Q: Which surface of the target does the binder cover? The target is an RNase III domain-containing protein from the bacterial candidate phyla: MSYIRQAFYHPSYTNEQGWDRTKSNEVLEYLGDAVYELIVRKIIWERYPDKDEGWQTQKKNEFTNQRFQAELSRRNHLTDNLHLGRGEEMSGGKDKDSILAQTLEALVGAIFLEYGYDYTEELLKRMLDEYLGSGEDRN

The starting minibinder is: QLTPVEIAKRMAKRNPKLSKLIKKAIELESDEEDEDVIFLLSLIANAFIIGSGDPSDEDIEDYEEFKKAIKQ

This is the structural model for those sequences.
Amino acid sequence: MSYIRQAFYHPSYTNEQGWDRTKSNEVLEYLGDAVYELIVRKIIWERYPDKDEGWQTQKKNEFTNQRFQAELSRRNHLTDNLHLGRGEEMSGGKDKDSILAQTLEALVGAIFLEYGYDYTEELLKRMLDEYLGSGEDRN
Amino acid sequence: QLTPVEIAKRMAKRNPKLSKLIKKAIELESDEEDEDVIFLLSLIANAFIIGSGDPSDEDIEDYEEFKKAIKQ
């Protein structure tokens, strides 16, 4: 199983299958959390060189919070491939921001492991373009 | 009918900014058109159309053709 496929196996699903916990997306999320934040911080560092650390931290938080990550997951249709256990699915797990944010970070971790940092950074930049380059930032 | 990979290559030829992402995805998995490559190309194409701001009619047509091809 590739890391990309593993990113879509929620622990509720792998537990039902009797799979080892290391086969769920949880371990990829662990790595992807750091990779995603590093990339977002670097993008903001590059785009707003005249803003201080506090401003940059607040700007970074706009893209690293759970609600935003869930929105990004929805816009990229990540739920179409998501595997949940029956209980989680019946409780609407594919609509839970926590699960969608987890899936995004797990995918970022997976892409990082298979394709490296530079590729992951470029892909995430494309996914974030609409949110970062608007003239609204000047107001 | 064109395969998802062939459509992605056509998009890459028209859009140099996309070329690196698509080329690398295909190159690393070049001997196989497996589900992971198709998924990654889908993610790249979707991000490009959404993030472009003003995609050409040809890019929109390619994206729609790509989506149809992966559903088959």

A: A mostly helical surface, where the target's Ile4, Phe8, Leu107, Tyr115, Tyr119, Leu123 and Met127 form a hydrophobic patch with polar edges. The binder's second and third helices lie across it. All structures and outcomes here are computed, not measured, with each effect judged by comparing predicted interfaces.

Q: Binder Asp36, in helix 3, touches target Ile4, hydrogen-bonds to Ser2 and forms a salt bridge with Arg5. Is Asp36Glu predicted to weaken binding?

A: Yes, so the starting design remains the incumbent, the best so far. Glu36 keeps the salt bridge but loses the hydrogen bond, and binder Phe39 leaves target Ile4. The shorter acid probably fits better.

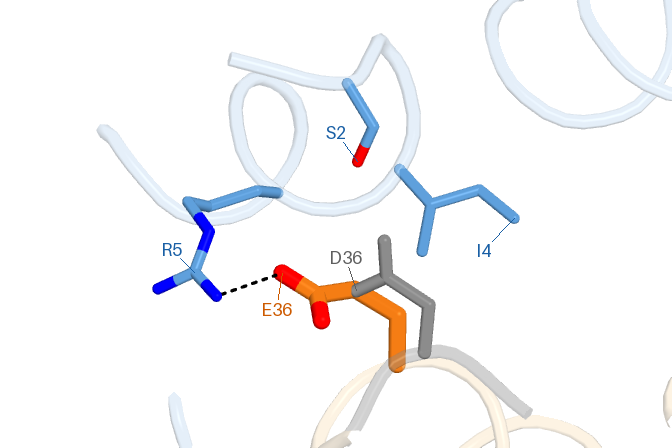
Asp36Glu beside target Ser2, Ile4 and Arg5, with the old side chain gray, the new one orange and target residues blue. Only one of the repeated predictions is pictured each time, with dashes for its possible hydrogen bonds; a bond that most other predictions lack is treated as absent in the text.

Q: Neighboring Glu35 only grazes target Arg5. Could Glu35Ile give a tighter predicted hold?

A: No, a far looser one. The candidate cannot be placed reliably on the target. Losing an acid near Arg5 may matter, but so faint a contact hardly explains this.

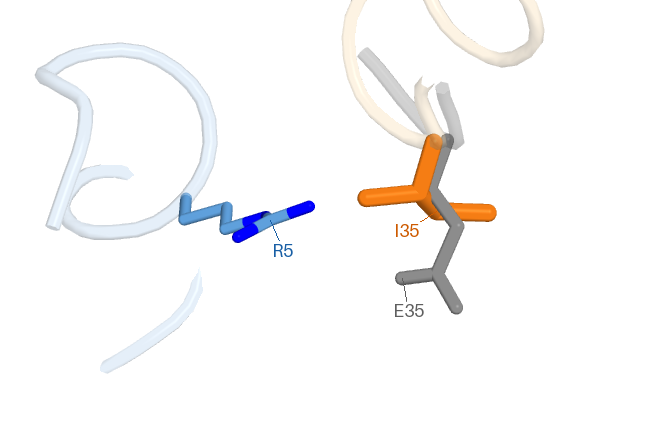
Glu35Ile with target Arg5.

Q: Binder Lys24, in helix 2, rests on target Tyr119, and Leu43, in helix 3, on Asn76, Leu123 and Met127. Will the modelled target be bound less tightly after Lys24Ile, Glu35Ala and Leu43Gln?

A: Yes, far less tightly, with no trustworthy arrangement. Polar glutamine probably suits the hydrophobic patch poorly, but no mutation can be singled out.

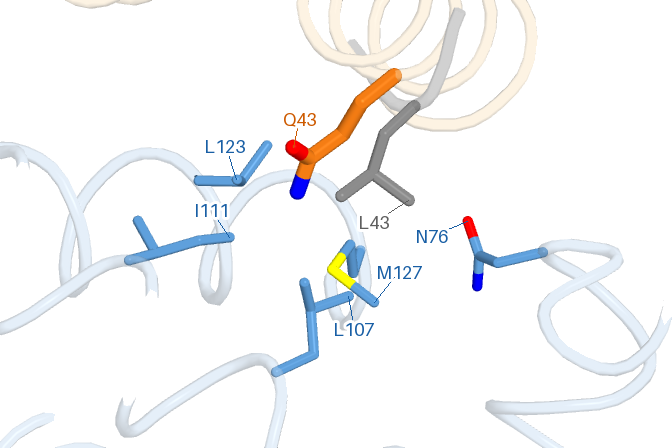
Leu43Gln laid onto the earlier pose, with target Asn76, Leu107, Ile111, Leu123 and Met127.

Q: Binder Asn46, in helix 3, hydrogen-bonds to target Asn76 and the backbone of Arg75. Does Asn46Tyr improve predicted complementarity?

A: No, predicted binding worsens sharply, and the binder's placement becomes uncertain. A bulky ring probably cannot reproduce the small amide's close hydrogen bonds.

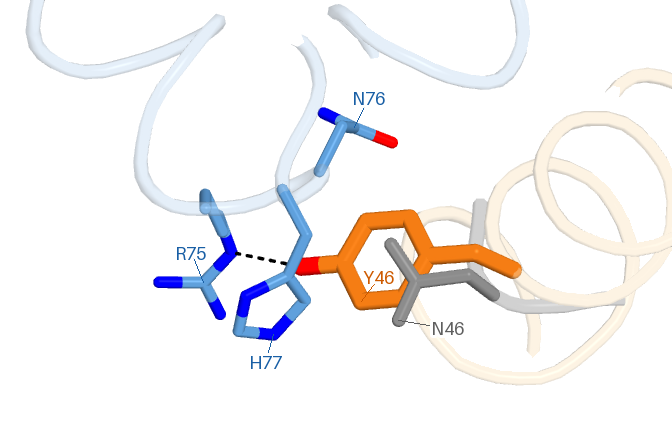
Asn46Tyr with target Arg75, Asn76 and His77.

Q: Binder Leu28, in helix 2, leans on target Tyr115. If Leu28Lys were the only difference, would predicted binding remain the same?

A: No, it would increase greatly, and this becomes the incumbent. Lys28 keeps the Tyr115 contact while adding a salt bridge to target Glu114 and a hydrogen bond to its backbone. Lysine seems to suit this edge, offering carbons to the ring and charge to the acid.

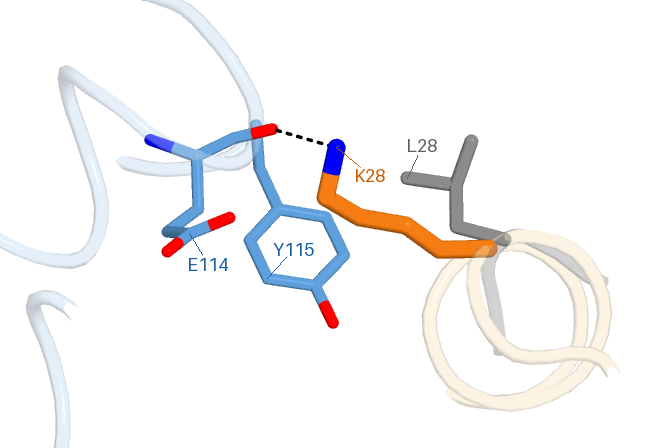
Leu28Lys with target Glu114 and Tyr115.

Q: Binder Ile50, late in helix 3, lies against target Arg75. Does Ile50Arg weaken modelled binding?

A: No, it looks unaffected, and the incumbent stays. Arg50 gains a salt bridge to target Glu130 and hydrogen bonds to Asn76 and the Arg75 backbone. Repulsion from Arg75's positive charge may offset them.

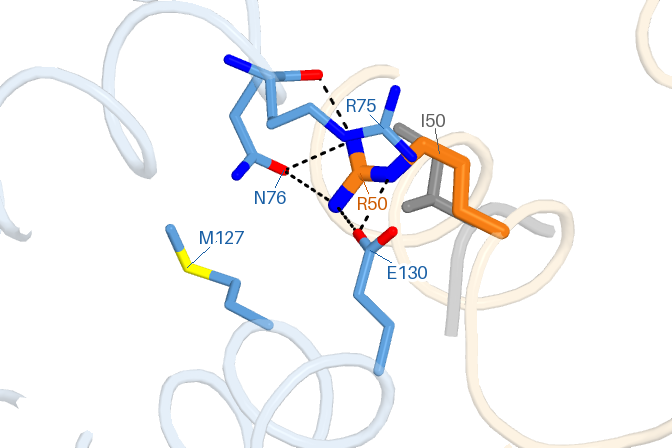
Ile50Arg with target Arg75, Asn76, Met127 and Glu130.

Q: Binder Phe39, in helix 3, nestles among target Ile4, Phe8, Asn81 and Leu107. Could Phe39Asn tighten the predicted hold?

A: No, it is far looser, with no dependable binding position. A small polar side chain presumably leaves this greasy pocket unfilled.

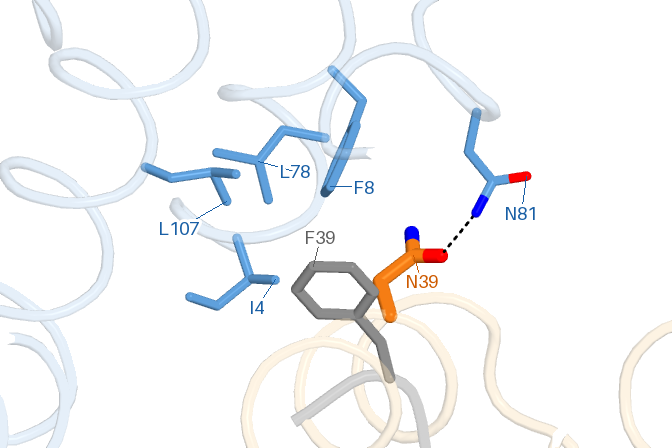
Phe39Asn with target Ile4, Phe8, Leu78, Asn81 and Leu107.

Q: Binder Met11 in helix 1, Glu32 in a loop and Asp57 in helix 4 make no lasting target contact. Is the target expected to be bound less tightly after Met11Phe, Glu32Leu and Asp57Glu?

A: Yes, less tightly. Leu32 brushes target Ser2, Glu114 and Tyr115, and binder Leu18 meets target Arg126, while the other mutated residues stay clear. These contacts do not explain the decline.

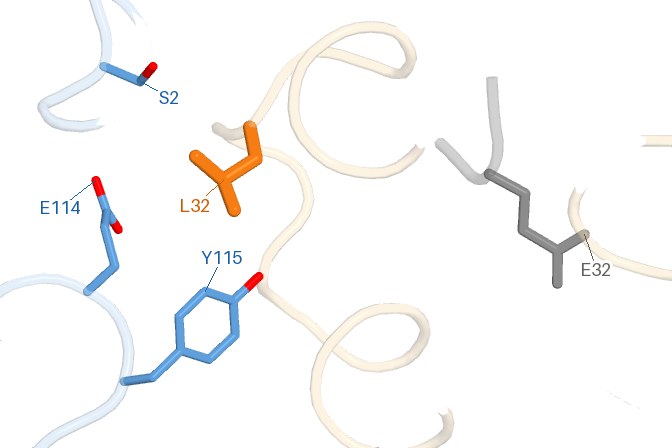
Glu32Leu, with the old binder laid onto the new pose, near target Ser2, Glu114 and Tyr115.

Q: Binder Ala25, in helix 2, skims target Tyr115 and Tyr119, Ile50 meets Arg75, and Ile60, in helix 4, is off the interface. Do Ala25Val, Ile50Arg and Ile60Val improve modelled complementarity?

A: Yes, predicted binding improves, and all three enter the incumbent. Val25 settles against target Tyr115, Arg50 engages Asn76 and Glu130, and Val60 stays away. Binder Lys24 also reaches target Tyr115, and binder Asp34 pairs with target Arg5. Since Ile50Arg alone was neutral, fuller packing around Tyr115 is a plausible cause, though Val25 is not tested alone.

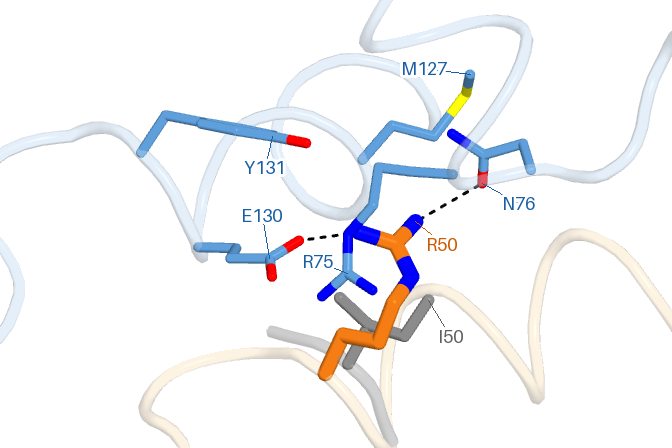
Ile50Arg with target Arg75, Asn76, Met127, Glu130 and Tyr131.

Q: Binder Leu18, in helix 2, has no consistent target contact. With Leu18Glu as the only difference, would predicted binding remain the same?

A: No, it would decrease. Glu18 forms a salt bridge with target Arg126, while binder Arg50 loses its hydrogen bond to target Asn76. The cause is unclear, but a new ion pair need not bring a net gain.

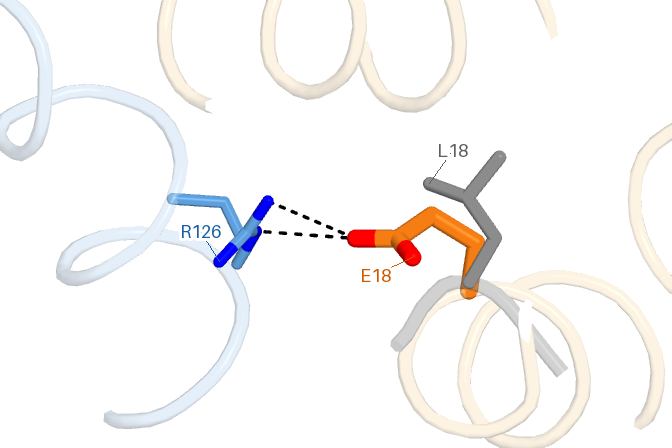
Leu18Glu with target Arg126.

Q: Binder Leu21, in helix 2, contacts target Tyr119, Glu122 and Leu123, with a backbone hydrogen bond involving Tyr119. Does Leu21Phe weaken predicted binding?

A: Yes, severely. Phe21 touches target Tyr115, Tyr119 and Leu123 but loses Glu122 and the hydrogen bond. The larger ring probably shifts the helix from its seat.

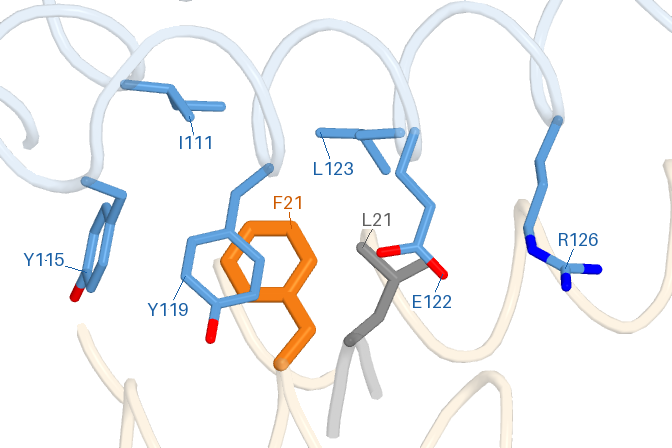
Leu21Phe with target Ile111, Tyr115, Tyr119, Glu122, Leu123 and Arg126.

Q: Binder Phe39 now sits among target Ile4, Phe8, Leu78 and Leu107, while binder Leu18 and loop residue Asp31 stand clear. Could Leu18Glu, Asp31Glu and Phe39Leu give a tighter predicted hold?

A: No, a much looser one. Leu39 retains only target Phe8, Glu18 pairs with Arg126, and Glu31 stays clear. Binder Arg50 loses target Asn76 and Glu130. Leu18Glu already hurts alone, and an underfilled pocket may add to that.

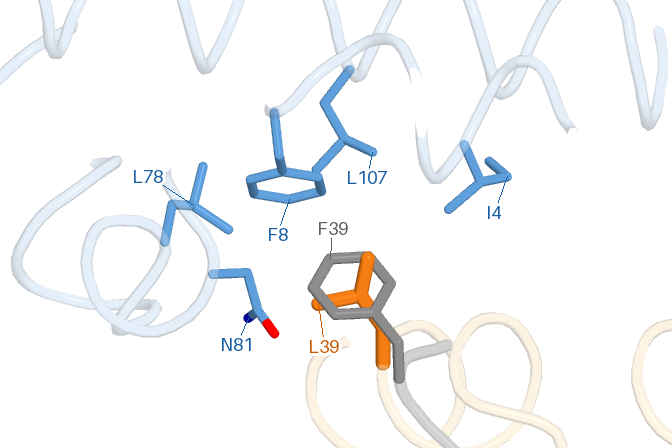
Phe39Leu with target Ile4, Phe8, Leu78, Asn81 and Leu107.

Q: Binder Glu64, in helix 4, has no regular target partner. Will the modelled target be bound less tightly if Glu64Lys accompanies Leu18Glu and Phe39Leu?

A: Yes, much less tightly. Leu39 touches target Ile4, Phe8 and Asn81 but misses Leu78 and Leu107. Glu18 meets Arg126 without a salt bridge, Lys64 finds no partner, and binder Leu21 loses its hydrogen bond with target Tyr119. Poorer pocket filling again seems a likely contributor.

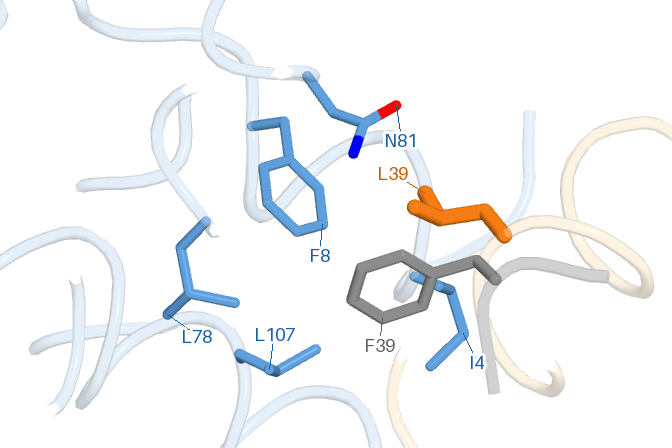
Phe39Leu among target Ile4, Phe8, Leu78, Asn81 and Leu107.

Q: Binder Ile44, in helix 3, lightly touches target Tyr119 and Leu123. Does Ile44Val improve predicted complementarity?

A: No, predicted binding is essentially unchanged, so Ile44 stays. Valine makes the same glancing contacts, although binder Leu43 loses target Met127. The missing methyl group apparently contributes little.

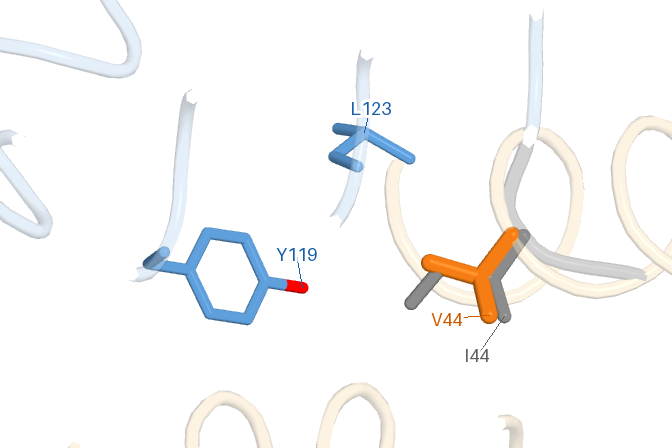
Ile44Val with target Tyr119 and Leu123.

Q: Binder Glu29 and Pro55, in loops, and Lys67, in helix 4, lack steady target contacts. If Glu29Ser, Pro55Ala and Lys67Leu were the only differences, would predicted binding remain the same?

A: Yes, about the same, and none is kept. The replacements also stay off the interface, which probably explains the tolerance.

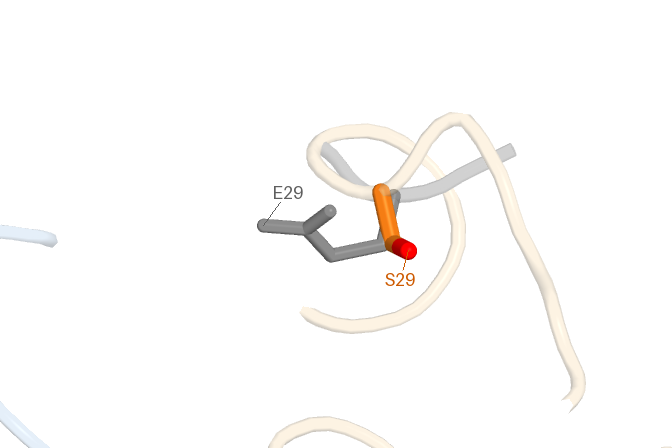
Glu29Ser, with no target residue close enough to draw.

Q: Binder Ile49, in helix 3, is off the interface like Glu29, while Phe39 occupies its pocket. Do Glu29Ser, Phe39Leu and Ile49Val weaken predicted binding?

A: Yes. Leu39 reaches only target Phe8 and Asn81, Ser29 and Val49 stay clear, and binder Arg50 loses its hydrogen bond to target Asn76. Every candidate carrying Phe39Leu falls behind, which casts suspicion on it, though it never appears alone.

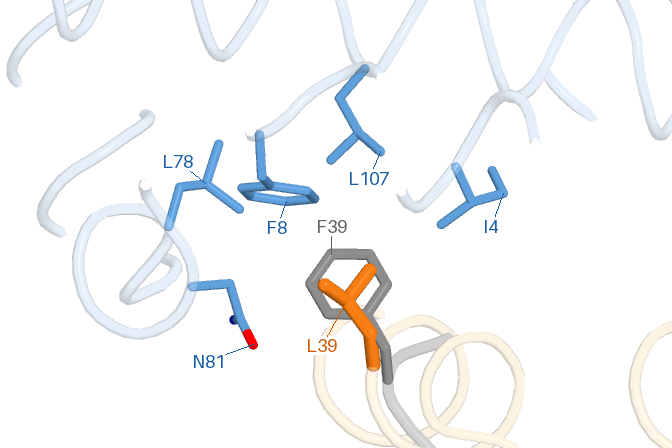
Phe39Leu near target Ile4, Phe8, Leu78, Asn81 and Leu107.

Q: Binder Leu40, in helix 3, rests against target Ile111 and Tyr115. Could Leu40Trp tighten the modelled hold?

A: No, it loosens greatly. Trp40 additionally reaches target Ile4, Tyr119 and Leu123, but its neighbors suffer: binder Leu21 loses target Leu123, Lys28 loses packing against Glu114, and Asp36 loses its hydrogen bond to Ser2. The bulky ring probably wedges the surfaces apart.

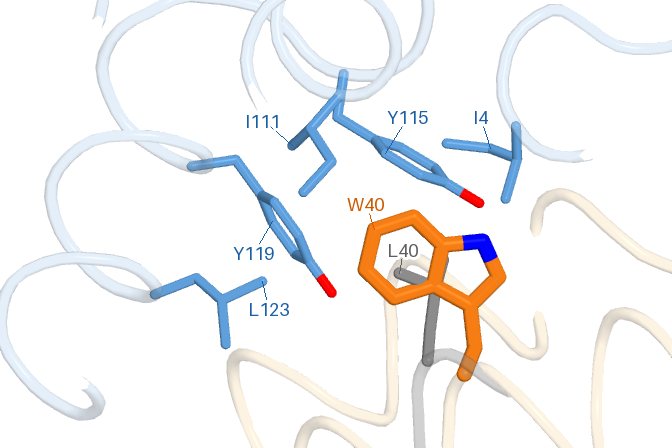
Leu40Trp with target Ile4, Ile111, Tyr115, Tyr119 and Leu123.

Q: Which design is best overall?

A: The one carrying Ala25Val, Leu28Lys, Ile50Arg and Ile60Val, predicted with a confident interface and far better binding than the start: QLTPVEIAKRMAKRNPKLSKLIKKVIEKESDEEDEDVIFLLSLIANAFIRGSGDPSDEDVEDYEEFKKAIKQ

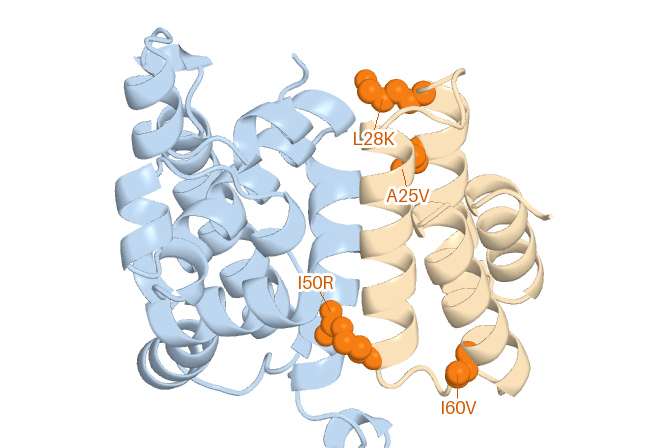
The final complex, with the target pale blue, the binder pale orange and side chains changed from the start as orange spheres.

Q: What does this target want from a binder?

A: The predictions favor a closely fitted hydrophobic center. Binder Phe39 fills the pocket by target Phe8 and Leu107, while leucines at 21, 40 and 43 cover target Ile111, Tyr115, Tyr119, Leu123 and Met127, with Val25 possibly helping.

At the edges they favor matched polar groups: binder Lys28 at target Glu114, the clearest single gain, a short Asp36 at Ser2 and Arg5, Glu35 near Arg5, and a small Asn46 at the Arg75 backbone. Binder position 50 accepts isoleucine or arginine.

They disfavor large rings at binder positions 21, 40 and 46, smaller side chains at 39, isoleucine at 35 and glutamate at 18 or 36. Extra contacts appear to help only when the existing fit survives.